The target is a PadR family transcriptional regulator from Bacillaceae, or possibly one domain of it, with the sequence: MFEKTYRVLSLVAALGVVHGRKKLQKTAFLLQHWGTDLMSRFSYHFYGPYSADLQAAVRDLVDRELLQEEQEKGSYVYRITEKGQAFIRKWEGQFGGEHPFAIPQELLERLQGQSAPFLELLSTYAFLLETGDDPEEARKKAQRLKPHLAPLVDEVIRFYEEVRA

The starting design is a 77-residue minibinder with the sequence: GYAEEAQELVPQAEELLKVVDGEDREVLQLHLKNLQQMANIDNQPPDVRGDPEEDEEFMKANLQASAQFIQELKARQ

The site has a basic region, where the target's Lys140, Lys141 and Arg144 meet acidic residues of binder helix 2, and an aromatic loop, where Tyr44, Phe46 and Tyr47 meet helices 2 to 4. Binder helix 3 and the loop after it reach further toward the target's Lys22, Arg59 and Ser75. All structures and effects described here come from computation, not experiment. Each variant is compared with its parent, the best design up to that point.

## Variant 1: positions 34 and 76

Following mutation of asparagine 34 to alanine and arginine 76 to glutamine, the binder is predicted to bind more tightly. Ala34, in helix 2, gives up a hydrogen bond and packing with target Tyr44 but still rests against Phe46. Gln76, in helix 4, makes no lasting contact, yet it removes a positive charge from beside target Arg144. Binder Val27 also gains contact with target Leu145. Relief of repulsion is a plausible cause, though neither mutation is tested alone. This variant becomes the parent.

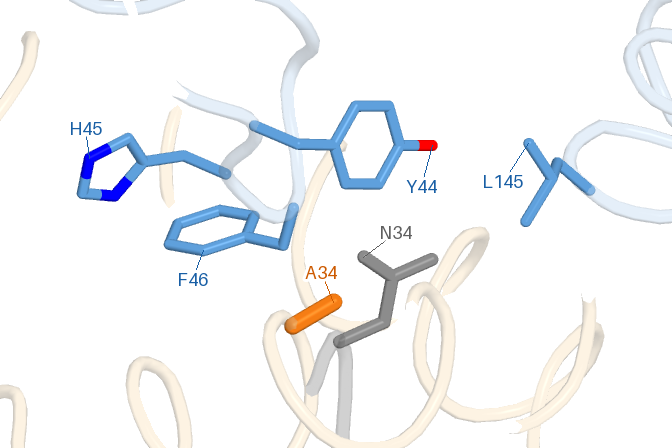
Asparagine 34 to alanine, with the old side chain in gray, the new in orange, and target Tyr44, His45, Phe46 and Leu145 in blue. Here and below, any dashes link polar atoms that lie close in one sampled model; the text counts only contacts that most of the models share.

## Variant 2: position 51

The predicted affinity conferred by aspartate 51 to tyrosine about equals the parent's. Asp51, in helix 3, hydrogen-bonds to the target backbone at Arg21, Lys22 and Tyr76, whereas the tyrosine only grazes target Tyr76. The contacts do not explain why this loss costs so little. The parent is retained.

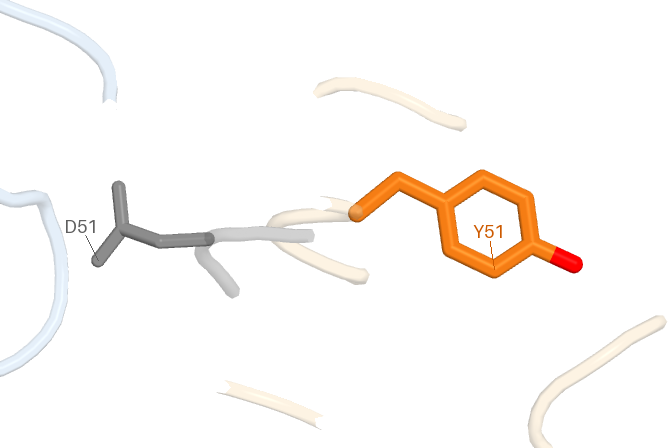
Aspartate 51 to tyrosine, with the old binder superposed on the new pose and no target residue near enough to draw.

## Variant 3: position 58

Bearing the phenylalanine 58 to aspartate substitution, the binder is expected to bind more strongly. Phe58, in helix 4, lies against target Lys22, Phe46 and Glu120. The aspartate instead forms a salt bridge with Lys22 and touches Tyr47. Pairing with the lysine apparently outweighs both the lost aromatic packing and the nearby negative charge of Glu120. Asp58 is carried forward.

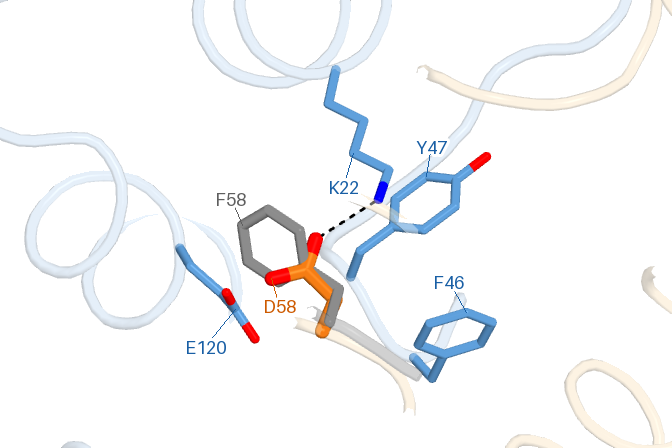
Phenylalanine 58 to aspartate, with target Lys22, Phe46, Tyr47 and Glu120.

## Variant 4: positions 51 and 62

With aspartate 51 mutated to threonine and asparagine 62 to phenylalanine, the binder is predicted to bind far less tightly. Thr51 loses the bonds to the target backbone and lies against Gly74 and Ser75. Phe62, in helix 4, still contacts target Phe46 but cannot reproduce the asparagine's hydrogen bonds to that residue's backbone and to Lys146. Since variant 2 tolerates the loss of Asp51, position 62 is the likelier cause, although it is not isolated. Both mutations are discarded.

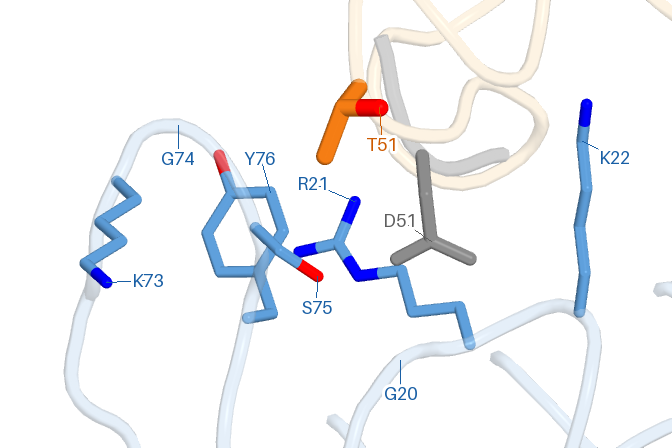
Aspartate 51 to threonine, with target Gly20 to Lys22 and Lys73 to Tyr76.

## Variant 5: position 37

The computed affinity after mutating glutamine 37 to isoleucine roughly matches the parent's. This helix 2 residue keeps its packing on target His45 and Phe46 but loses hydrogen bonds to the backbone of Tyr44 and Phe46. A new salt bridge between binder Glu54 and target Lys22 may compensate. The parent stands.

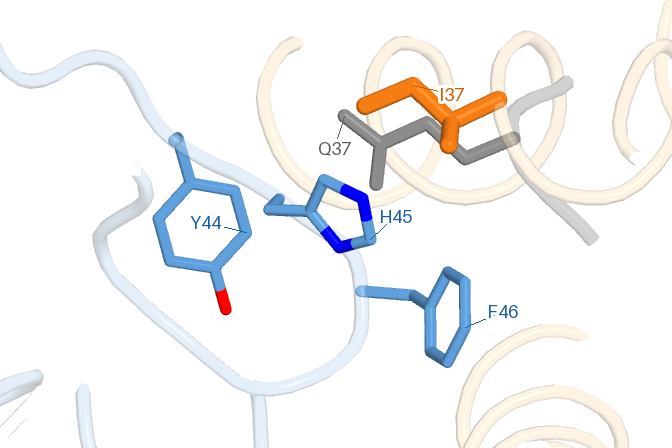
Glutamine 37 to isoleucine, with target Tyr44, His45 and Phe46.

## Variant 6: positions 23 and 58

Bearing glutamate 23 to tyrosine and aspartate 58 to tyrosine, the binder is modelled as binding less strongly. Tyr23, in helix 2, touches target Lys141 but forfeits salt bridges with Lys140 and Arg144. Tyr58 restores aromatic packing on target Phe46 at the cost of its salt bridge with Lys22. Both remove an acid from a basic neighbourhood, so either could be responsible, and new polar contacts elsewhere do not make up the difference. Neither is kept.

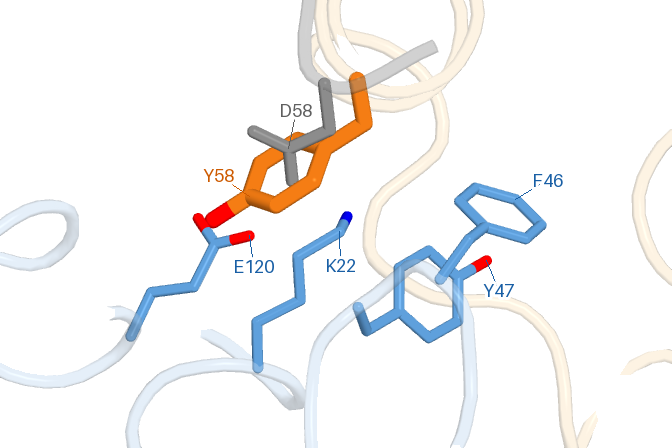
Aspartate 58 to tyrosine, with target Lys22, Phe46, Tyr47 and Glu120.

## Variant 7: position 52

Following mutation of proline 52 to leucine, the binder is expected to bind about as tightly as the parent. Pro52, in helix 3, sits against target Gly74. In the altered pose, the leucine contacts target Phe46, and its backbone hydrogen-bonds to Tyr47. Binder Asp47 and Asp51 gain salt bridges with target Arg21, while binder Gln37 loses some of its hold on the aromatic loop. These changes seem to cancel, and the parent remains.

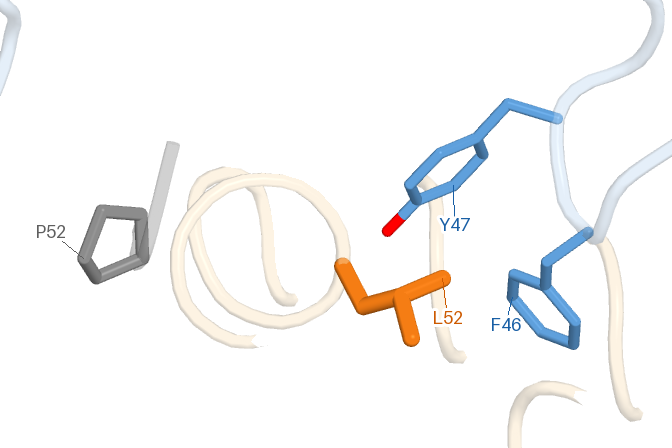
Proline 52 to leucine, with target Phe46 and Tyr47 and the old binder superposed on the new pose.

## Variant 8: positions 24, 55 and 62

The predicted affinity conferred by aspartate 24 to glutamate, aspartate 55 to glutamine and asparagine 62 to arginine falls far below the parent's. Glu24 preserves the salt bridge with target Arg144, but the binder's loop residue Gln55 loses the one with target Lys22. Arg62 keeps the bond to the backbone of target Phe46 and pairs with Glu120, yet it places a positive charge beside Lys146, where the asparagine made a hydrogen bond. As in variant 4, a large loss accompanies a bulkier residue at 62, though position 55 may share the blame. All three are dropped.

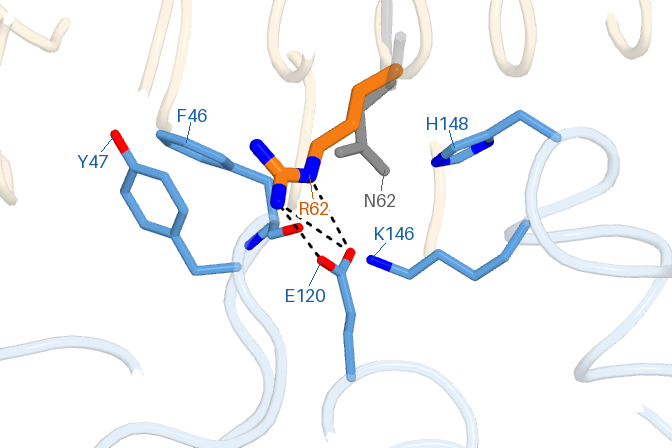
Asparagine 62 to arginine, with target Phe46, Tyr47, Glu120, Lys146 and His148.

## Variant 9: positions 33 and 51

Bearing lysine 33 to isoleucine and aspartate 51 to serine, the binder has essentially unchanged predicted strength. Ile33, in helix 2, largely withdraws from target Tyr44, and Ser51 trades the backbone hydrogen bonds for glancing contact with target Lys73 to Ser75. Asp51 again appears dispensable. The parent is kept.

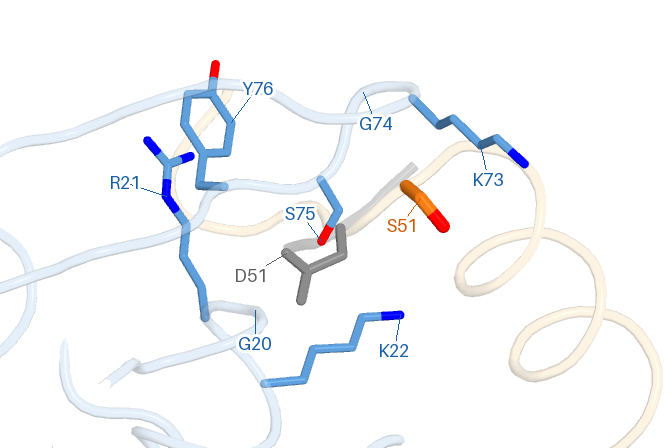
Aspartate 51 to serine, with target Gly20 to Lys22 and Lys73 to Tyr76.

## Variant 10: positions 37 and 53

Following mutation of glutamine 37 to isoleucine and glutamate 53 to lysine, the binder is computed to bind about as tightly as before. Ile37 again keeps its packing without the hydrogen bonds. Lys53, in helix 3, loses packing on target Gly74 but retains the main-chain hydrogen bond to it, which may explain why reversing the charge is tolerated. Neither mutation is adopted.

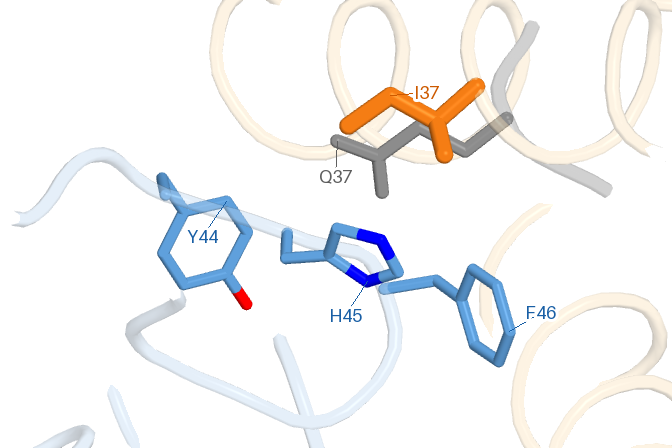
Glutamine 37 to isoleucine, with target Tyr44, His45 and Phe46.

## Variant 11: positions 48, 51 and 52

The predicted affinity conferred by valine 48 to glutamate, aspartate 51 to tyrosine and proline 52 to leucine exceeds the parent's. Helix 3 now engages the target differently. Val48 offered a backbone bond to target Tyr50, whereas Glu48 packs there and hydrogen-bonds to His45. Tyr51 nestles among target Arg21, Lys22, Gln25, His45, Tyr47 and Tyr50 and hydrogen-bonds to Lys26, suiting an aromatic ring with a polar tip. Leu52 contacts target His45 and Phe46, and its backbone bonds to Tyr47. Binder Glu54 now holds the target backbone where Asp51 did, while binder Gln37 loses its backbone partners.

Tyr51 and Leu52 each make little difference alone, so the gain may be cooperative, although Glu48 is never tested by itself. This variant becomes the parent.

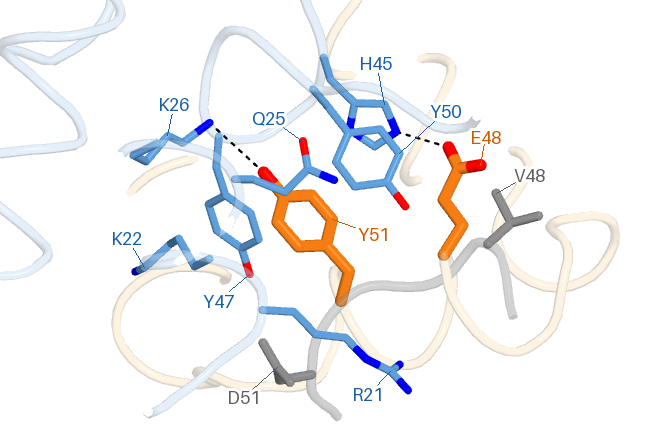
Aspartate 51 to tyrosine and valine 48 to glutamate, with target Arg21, Lys22, Gln25, Lys26, His45, Tyr47 and Tyr50 and the old binder superposed on the new pose.

## Variant 12: position 47

Bearing the aspartate 47 to glutamate substitution, the binder is expected to bind with much the same strength. The longer helix 3 acid keeps the salt bridge with target Arg59 and loses the one with Arg21, but also escapes the like charge of Glu69. The trade appears even, and Asp47 stays.

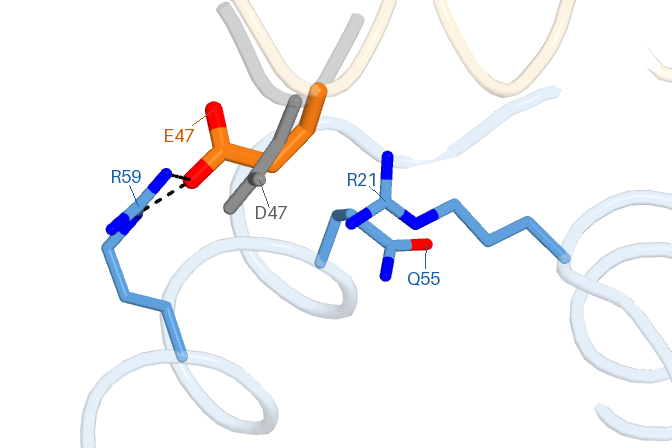
Aspartate 47 to glutamate, with target Arg21, Gln55 and Arg59.

## Variant 13: position 26

Following mutation of glutamate 26 to serine, the binder is predicted to bind about as tightly as the parent. In helix 2, a salt bridge with target Lys141 becomes a hydrogen bond, while repulsion from target Asp133 disappears. These effects plausibly offset each other, and Glu26 is retained.

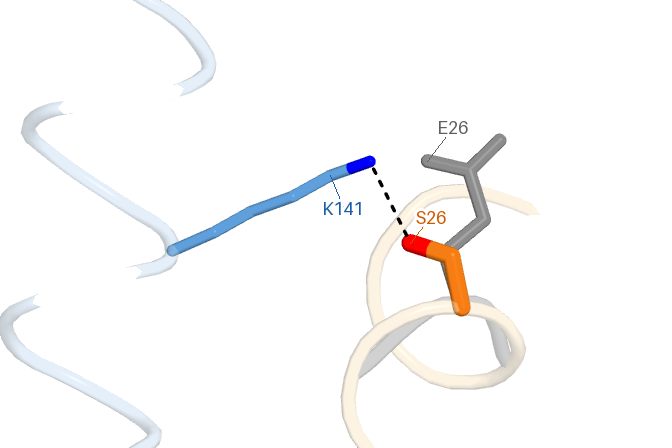
Glutamate 26 to serine, with target Lys141.

## Variant 14: position 69

The modelled affinity conferred by phenylalanine 69 to histidine is level with the parent's. Phe69, in helix 4, rests on target Arg144, which the histidine scarcely reaches. That contact seems to contribute little, and the parent stands.

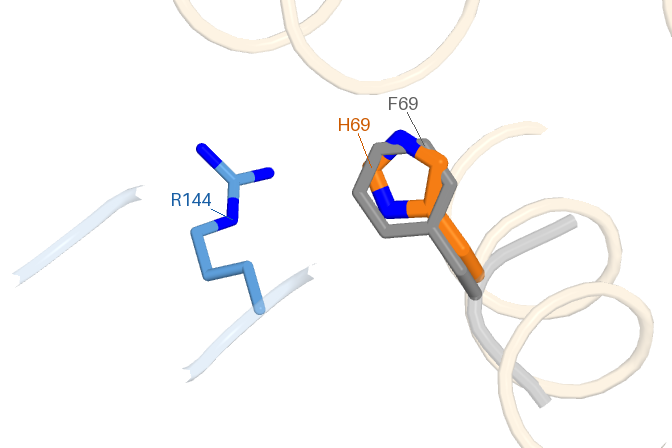
Phenylalanine 69 to histidine, with target Arg144.

## Variant 15: positions 34 and 48

Bearing alanine 34 to glycine and glutamate 48 to histidine, the binder shows no clear change in predicted strength. Gly34 only brushes target His45 and Phe46. His48 still packs on target Tyr50 but loses the hydrogen bond to His45, suggesting that this bond is not essential to the gain in variant 11. Neither mutation is kept.

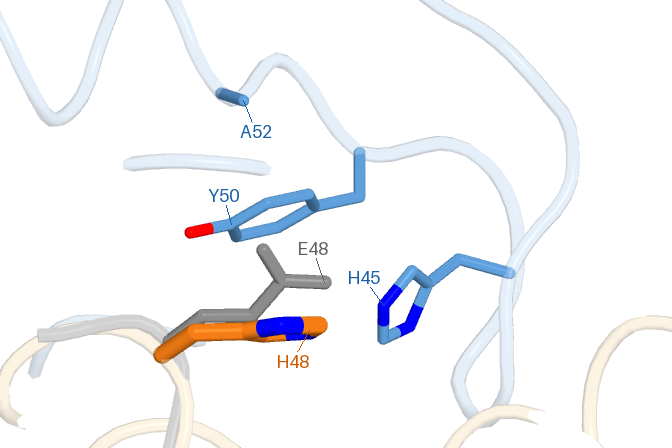
Glutamate 48 to histidine, with target His45, Tyr50 and Ala52.

## The final design and the target's preferences

The best design is variant 11, carrying Ala34, Glu48, Tyr51, Leu52, Asp58 and Gln76. It is predicted to bind far more tightly than the starting design, through a confidently modelled interface. Its sequence is: GYAEEAQELVPQAEELLKVVDGEDREVLQLHLKALQQMANIDNQPPDERGYLEEDEEDMKANLQASAQFIQELKAQQ

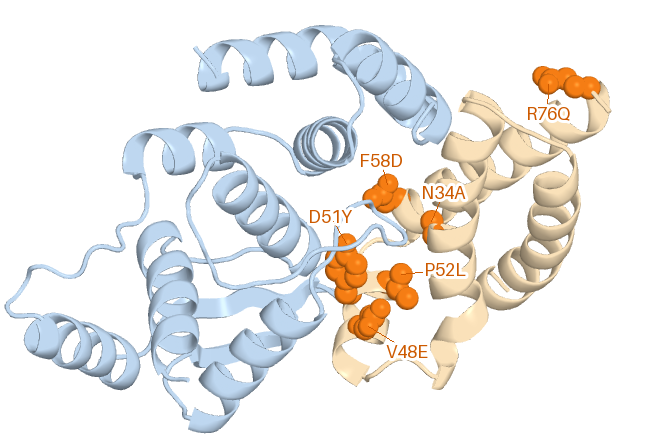
The final complex, with the target in pale blue, the binder in pale orange, and side chains that differ from the start as orange spheres.

The predictions favor acidic binder residues facing the target's basic ones: positions 23 and 24 at Arg144, 47 at Arg21 and Arg59, and 55 and 58 at Lys22. Aspartate over phenylalanine at 58 is the only improvement traced to a single mutation. Target Phe46 is surrounded by nonpolar side chains at binder positions 34, 38, 52, 59 and 63, and Leu145 meets those at 27 and 30. In helix 3, the models favor Tyr51 together with Leu52 and a polar residue at 48, while position 62 appears to need a compact amide that can bond to target Lys146.

Binder positions 26, 33, 37, 53 and 69 tolerate the substitutions tried. The predictions argue against bulky residues at 62, removal of the acids at 23, 55 and 58, and positive charge beside target Arg144 or Lys146, although most of these cautions rest on variants with several mutations.